Substitutions in a minibinder against a T/G mismatch-specific endonuclease

The starting design is an 88-residue helical minibinder: NKIKLLLYLIYKFKYQVDKDDDDDDDDEIKKLVKEIIKILKDMKDKGDEDEDKLKKVKKKAKKILKIIDKDDNEMYLILFLFLMIIDQ

Its target is the T/G mismatch-specific endonuclease from Geodermatophilaceae, or possibly one domain of it: MDLARRDGTDEAVVLLDRLVHARVVDLADVRSAVAVLPRCRGSAYARRAVALADGLAQSPPETRLRLLLHRSGLPRPVAQYEVRSGGRFVARVDFAWPEHRLALEYDGAWHGAPDELPRDRRRINGLLAAGWRVHFVTKSDLRRPDVLLADLARILSPG

Folding the sequences together gives this model.
């Protein structure tokens, strides 16, 4: 099975996550509304997409990464996890496996903005100082995720 | 803003309709979509969410829902979300 292959509902889930994140609709309200729709292929599709949405992603690639991880069979991460050290906030990360102290971050294309690099370094250093490992996912990784998934499987495996 | 979001969704819907150009039912759907866009643009330009105009938009969207093939997954979902947002 090609784990890189996108599900037919991926773009619907991206749309739903965007709308819920923007607080235009409440995910609970969407779930209730689709539950009472008459049965047809369109409403079955809507139910599948709503079941996969969580409204936490701050960008479409973040939703796509979550869906990739869902299809992979890896342990399910916590989205938008707040890393704390000694009760103090350190960072909010895209995905976390807290039991492994592993953060997974989508890092899009090169930005070029000079002030973003020092902020990113301070944030990463804070995570490292808190005992967290940070793994970055690029756009290329989402297109061809075999290496990413193998790396994650190795990190998340016992022993 | 609600009006901008409804415009986004109806343009996304229009894109799906335009991709499927060879169906006679598409003419009525295209007409209704153009009417919805006109009403929404007017509300956006005036900065005014007129409840009567939104009721007209809702009625037109429900007409589209009755015409579209319920097996067209993306069109059905977009229209469903459109109708939900109107009711908020």
């Amino acid at each position: 099975m090609d784990l890189a292959r996108r599900d037919g509902t991926d773009e619907a889930v991206v749309l739903l996550d965007r709308l819920v994140h923007a607080r235009v609709v409440d995910l609970a309200d969407v779930r209730s509304a689709v539950a009472v729709l008459p049965r047809c292929r369109g409403s079955a599709y809507a139910r599948r997409a709503v079941a996969l949405a969580d409204g936490l992603a701050q960008s479409p690639p973040e939703t796509r990464l979550r869906l990739l991880l869902h299809r992979s069979g890896l342990p399910r991460p916590v989205a938008q996890y707040e890393v704390r050290s000694g009760g103090r906030f350190v960072a909010r990360v895209d995905f976390a496996w807290p039991e492994h102290r592993l953060a997974l971050e989508y890092d899009g294309a090169w930005h070029g903005a000079p002030d973003e690099l020092p902020r990113d370094r301070r944030r990463i250093n804070g995570l490292l100082a808190a005992g967290w490992r940070v793994h970055f996912v690029t756009k290329s990784d989402l297109r061809r995720p075999d290496v990413l998934l193998a790396d994650l499987a190795r990190i998340l495996s016992p022993g | 803003n609600k009006i901008k979001l409804l415009l986004y969704l109806i343009y996304k819907f229009k894109y799906q309709v335009d991709k499927d150009d060879d169906d006679d039912d598409d003419d009525e759907i295209k007409k209704l979509v153009k009417e919805i866009i006109k009403i929404l643009k007017d509300m956006k330009d005036k900065g005014d969410e007129d409840e009567d105009k939104l009721k007209k938009v809702k009625k037109k969207a429900k007409k589209i829902l009755k015409i579209i093939d319920k097996d067209d997954n993306e069109m059905y979902l977009i229209l469903f979300l459109f109708l939900m947002i109107i009711d908020q």

All structures and outcomes here are computed rather than measured, with binding predicted from a model's scoring of the interface.

The binder lays helix 4 across a largely hydrophobic surface. Its Tyr76 lies against target Leu37, Cys40, Gly42 and Ser43, and its Leu77 against Ala12, Tyr45 and Ala46. Farther along, binder Phe80 and Met84 cover the target stretch from Asp29 to Leu37, while binder Leu81, Ile85 and Gln88 meet a patch made of Leu15, Leu16, Leu19, Val24 and Val25. Helix 1 flanks this patch, its Tyr8 hydrogen bonding to target Arg18. The loop before helix 4 reaches target Cys40, Arg41, Gly42 and Tyr45.

Mutant 1. With N73W, computed binding goes down sharply. Binder Asn73 sits in the loop against target Tyr45, and with tryptophan there the model cannot place the binder reliably. The indole may be too bulky for this turn.

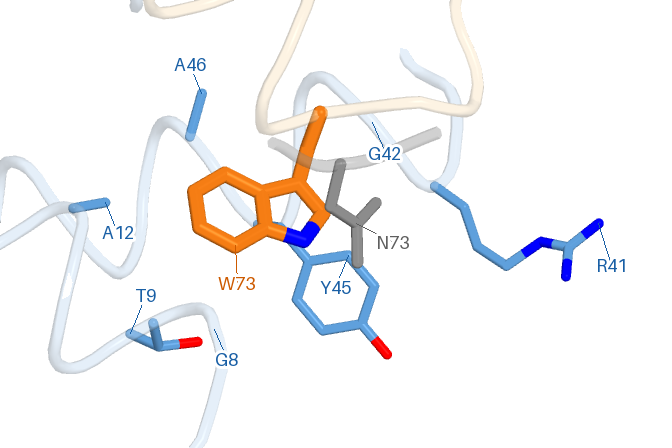
N73W near target Arg41, Gly42 and Tyr45, with the old side chain gray, the new one orange and target residues blue. Only one of the repeated predictions is pictured each time, with dashes for its possible hydrogen bonds; the text goes by what most predictions agree on, which may be fewer bonds.

Mutant 2. M84A is far inferior to the starting design by the score. Met84, on helix 4, rests on target Asp29, Val30 and Ala33, whereas the alanine mutant has no dependable binding mode. A lone methyl probably covers too little of this surface.

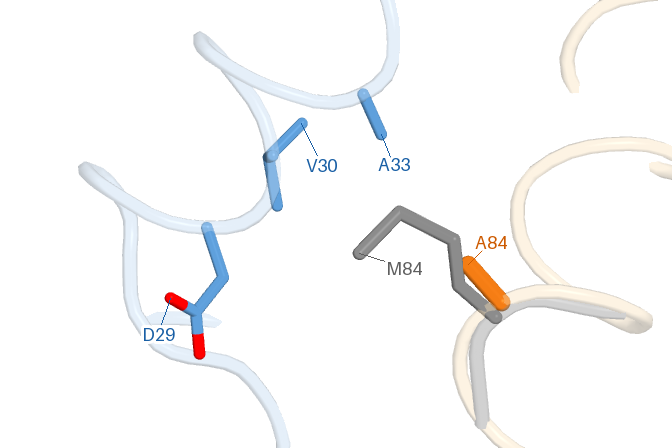
M84A laid onto the earlier design's pose, beside target Asp29, Val30 and Ala33.

Mutant 3. F80A greatly reduces predicted binding. The Phe80 ring projects from helix 4 onto target Ala33, Val34 and Leu37, and without it the binder's placement becomes uncertain. This suggests that burying the ring helps anchor the helix.

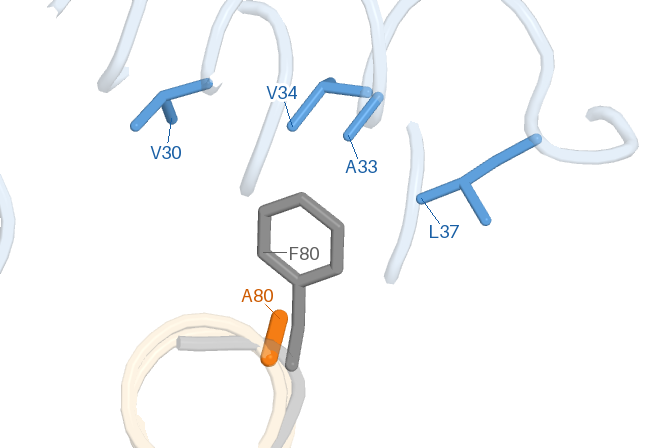
F80A with target Val30, Ala33, Val34 and Leu37.

Mutant 4. For N73Y, predicted affinity decreases steeply. Tyrosine could in principle stack on target Tyr45, which the asparagine touches, but no convincing complex emerges. Taken with tryptophan, this implies that large aromatics suit the loop position poorly.

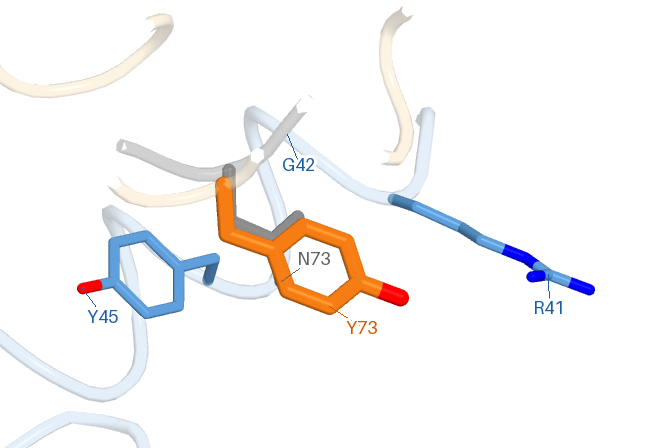
N73Y beside target Arg41, Gly42 and Tyr45.

Mutant 5. With M84V, computed binding goes up. Where methionine leans on target Asp29, Val30 and Ala33, valine only grazes Val25, Val30 and Ala33. Binder Phe80 gains contact with target Val30, although helix 1 loses its Tyr8 hydrogen bond to target Arg18 and its Leu9 contact with target Leu15. A compact hydrophobe may let the neighbouring ring settle while still covering surface that alanine cannot. This mutant becomes the working design.

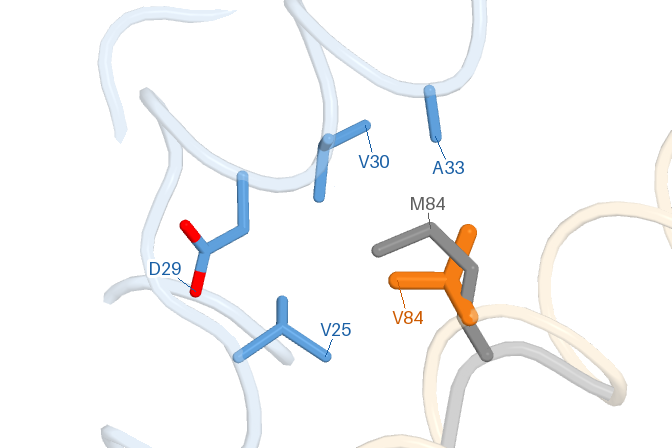
M84V among target Val25, Asp29, Val30 and Ala33.

Mutant 6. V84I is inferior to the working design by the score. Isoleucine presses more fully on target Val25, Val30 and Ala33, so the amount of contact does not explain the result. Its extra carbon may disturb the seating of the helix. Val84 stays.

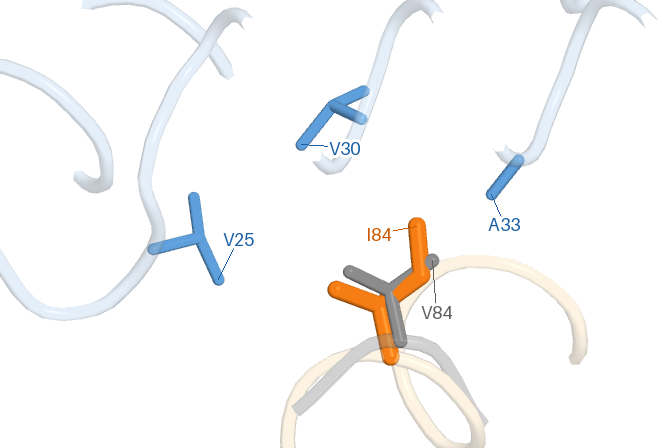
V84I facing target Val25, Val30 and Ala33.

Mutant 7. F80K brings a large decrease in predicted affinity. In the working design, Phe80 nestles among target Val30, Ala33, Val34 and Leu37, but the lysine mutant cannot be positioned with confidence. These nonpolar side chains presumably offer nothing to offset burying a charge.

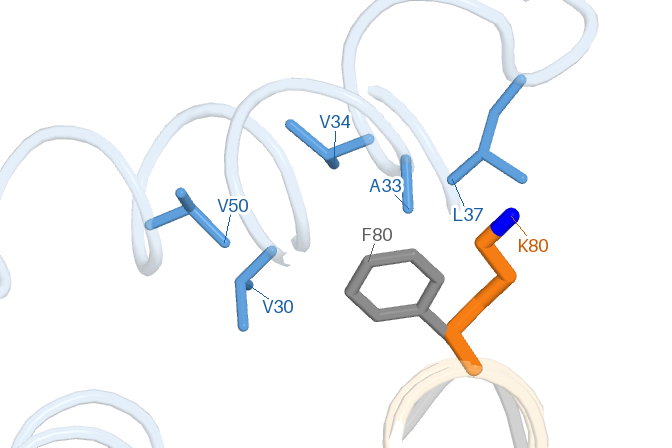
F80K laid onto the earlier design's pose, with target Val30, Ala33, Val34, Leu37 and Val50.

Mutant 8. With Y76A, predicted binding is strongly reduced. Tyr76, early in helix 4, lies over target Cys40, Gly42 and Ser43, where a loop runs into a helix. Alanine leaves the binding mode unresolved, probably because it cannot span these small residues as a broad ring does.

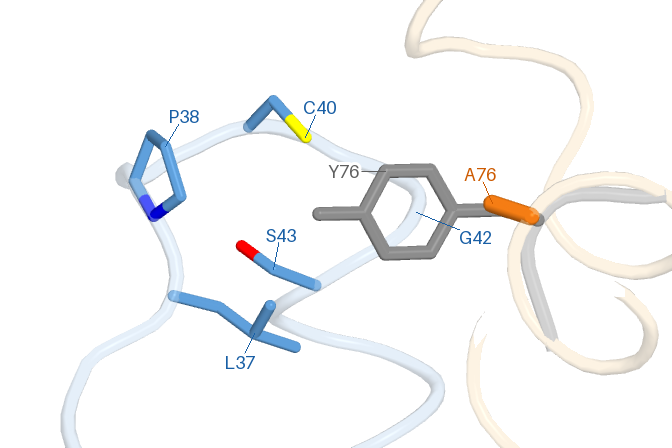
Y76A laid onto the earlier design's pose, near target Leu37, Cys40, Gly42 and Ser43.

Mutant 9. I85A leaves predicted binding essentially unchanged. Ile85, late in helix 4, sits against target Val24 and Val25, which alanine only brushes. Meanwhile binder Leu81 gains packing against target Leu19, and binder Val84 against target Val25, which may compensate. The working design keeps Ile85.

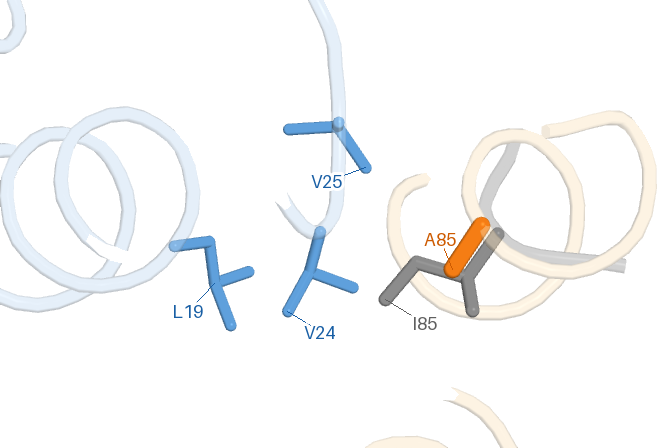
I85A beside target Leu19, Val24 and Val25.

Mutant 10. F80L sends computed binding far down. The ring's contacts with target Val30, Ala33, Val34 and Leu37 give way to an ill-defined complex. Leucine is also nonpolar, so hydrophobicity alone appears insufficient here.

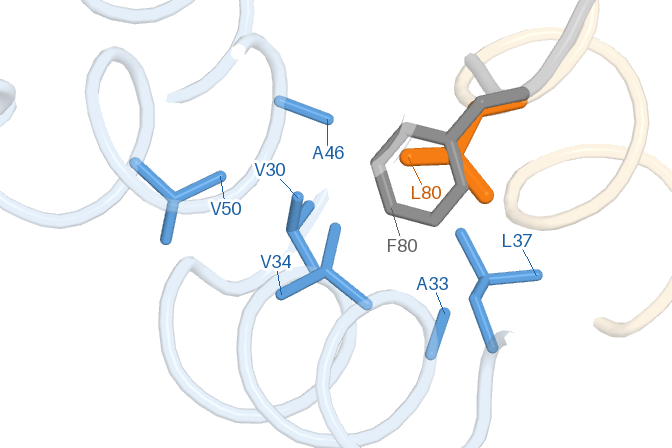
F80L among target Val30, Ala33, Val34, Leu37, Ala46 and Val50.

Mutant 11. L81M is about level with the working design by the score. Leu81, midway along helix 4, touches target Leu15 and Leu16, while methionine keeps Leu16 and trades Leu15 for Val30. This looks like an even exchange of nonpolar contact, and Leu81 is retained.

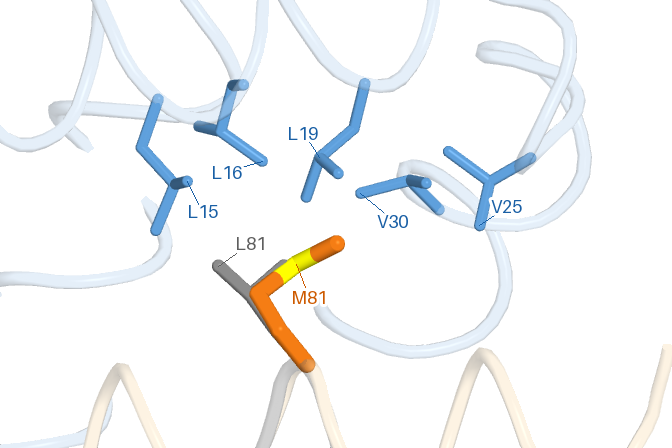
L81M with target Leu15, Leu16, Leu19 and Val30.

Mutant 12. For V84K, predicted affinity decreases greatly. Valine's light contact with target Val25, Val30 and Ala33 is replaced by no trustworthy arrangement. A long, charged side chain likely mismatches this spot in both size and polarity.

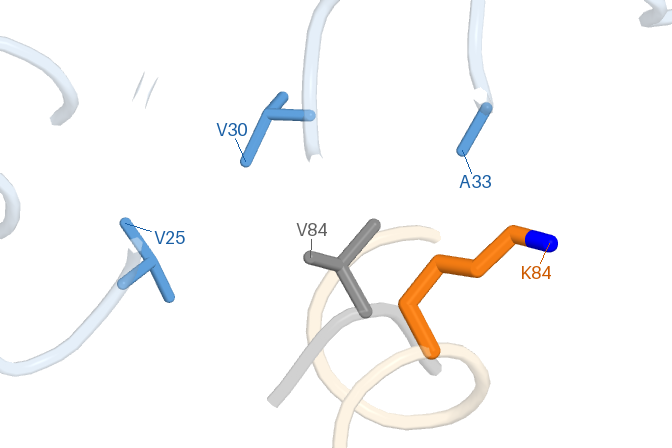
V84K near target Val25, Val30 and Ala33.

Mutant 13. F80M is far inferior by the score. Although methionine is flexible and could in principle adapt to the site that Phe80 fills between target Val30 and Leu37, the model finds no secure placement. Alongside alanine, lysine and leucine, this points to a need for the ring's size and flat shape.

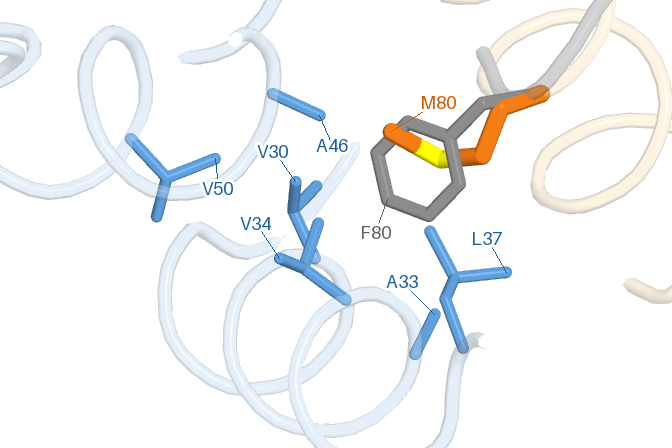
F80M with target Val30, Ala33, Val34, Leu37, Ala46 and Val50.

Mutant 14. With E74I, predicted binding is improved. Glu74, at the start of helix 4, has no lasting contact with the target, whereas isoleucine packs against Glu11 and Ala12. The substitution adds nonpolar surface and may also relieve repulsion from target Glu11.

Elsewhere, binder Lys12 now meets target Leu15, and binder Asp72 both touches target Tyr45 and forms a salt bridge with Arg48. Binder Leu5 leaves target Leu19, and binder Lys70 gives up its contact with target Cys40 and its backbone hydrogen bond with Gly42. The gain may therefore partly reflect this wider rearrangement. E74I joins M84V in the working design.

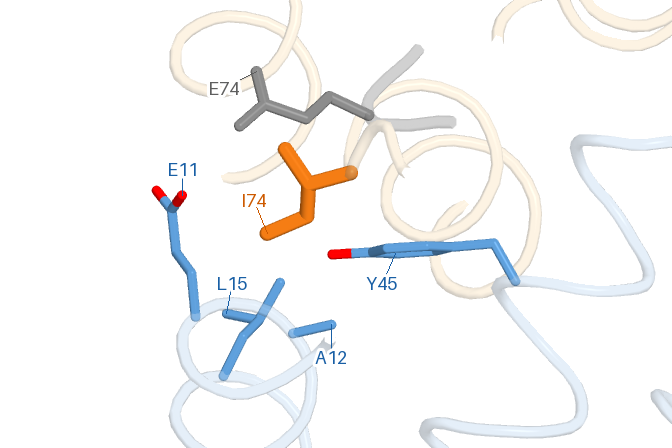
E74I beside target Glu11, Ala12, Leu15 and Tyr45.

Mutant 15. D71Y increases predicted affinity. In the binder loop, Asp71 only skims target Arg41, and tyrosine is similarly light on Arg41 and Gly42. Binder Asp72 also loses its contact with target Tyr45. These contacts do not explain the gain. D71Y is carried forward with E74I and M84V.

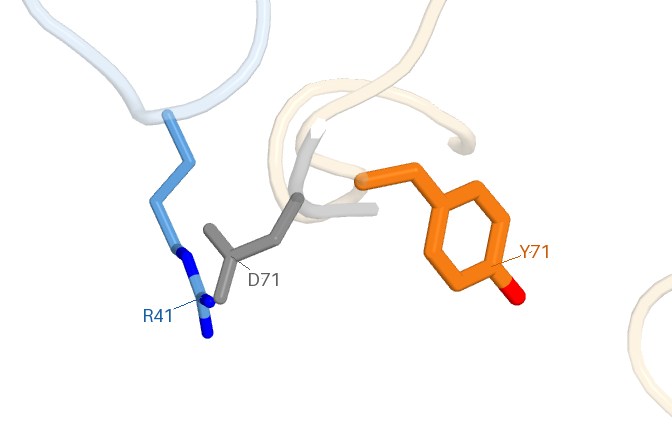
D71Y next to target Arg41.

Mutant 16. With K70G, computed binding goes down by a wide margin. Loop residue Lys70 makes only glancing contact with target Arg41, to which glycine forms a hydrogen bond through its backbone. Binder Asn73 also gains contact with target Tyr45. However, the working design's backbone hydrogen bonds from Asp69 to target Arg41 and Gly42 disappear, as does its Asp72 salt bridge to target Arg48. Glycine's flexibility may loosen the loop that holds these partners in place, and Lys70 stays.

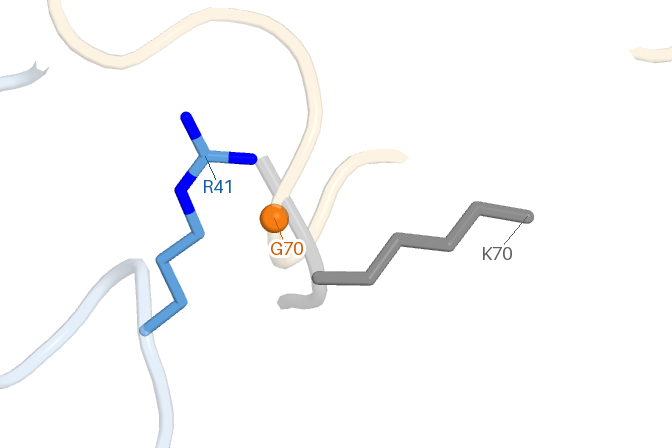
K70G next to target Arg41.

Mutant 17. Y76E sharply reduces predicted binding. Tyrosine covers target Cys40, Gly42 and Ser43, while the glutamate mutant yields no reliable complex, despite the positive charge of target Arg41 nearby. As with alanine, loss of the ring is the likely cause.

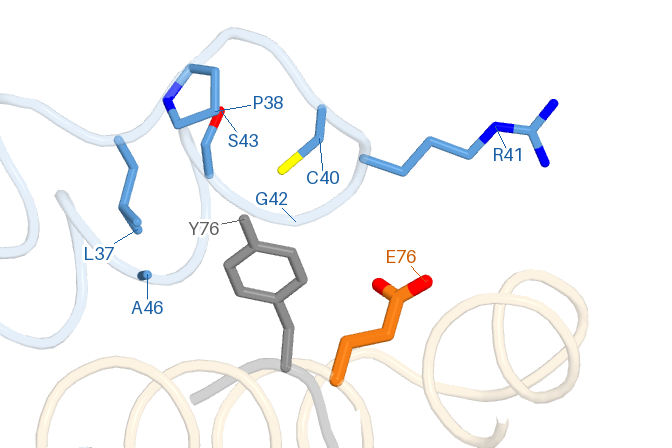
Y76E among target Leu37, Cys40, Arg41, Gly42 and Ser43.

The best design overall is mutant 15, which carries D71Y/E74I/M84V, has a confidently modelled interface and is far superior to the start by the score: NKIKLLLYLIYKFKYQVDKDDDDDDDDEIKKLVKEIIKILKDMKDKGDEDEDKLKKVKKKAKKILKIIDKYDNIMYLILFLFLVIIDQ

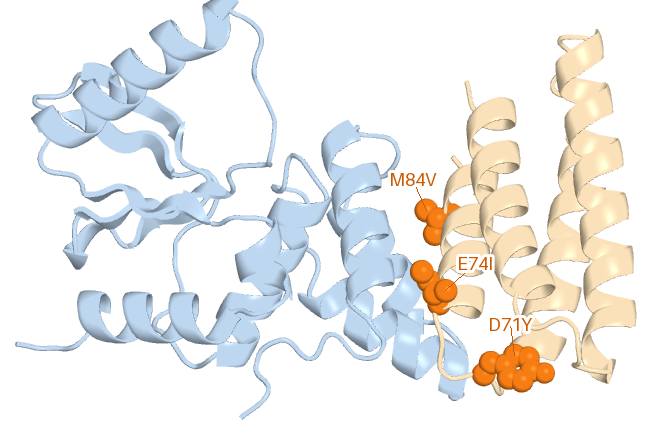
The whole final complex, with the target pale blue, the binder pale orange and the D71Y/E74I/M84V side chains as orange spheres.

Against this target, the predictions favor a hydrophobic helix built around two aromatic residues. Binder Phe80 fills the site formed by target Val30, Ala33, Val34 and Leu37, and binder Tyr76 covers Cys40, Gly42 and Ser43. At binder position 84 they prefer a compact hydrophobe, with valine ahead of both smaller and larger choices. At position 74, facing target Glu11 and Ala12, they prefer isoleucine to glutamate. Binder Leu77, Leu81 and Ile85 complete the nonpolar face, with methionine tolerated at 81 and alanine at 85.

In and around the preceding binder loop, the predictions favor tyrosine over aspartate at 71, along with a backbone that keeps Asp69 hydrogen bonded to target Arg41 and Gly42, and Asp72 paired with target Arg48. They argue against glycine at 70, large aromatics at 73, removal of either ring at 76 or 80, and charged side chains at 76, 80 or 84.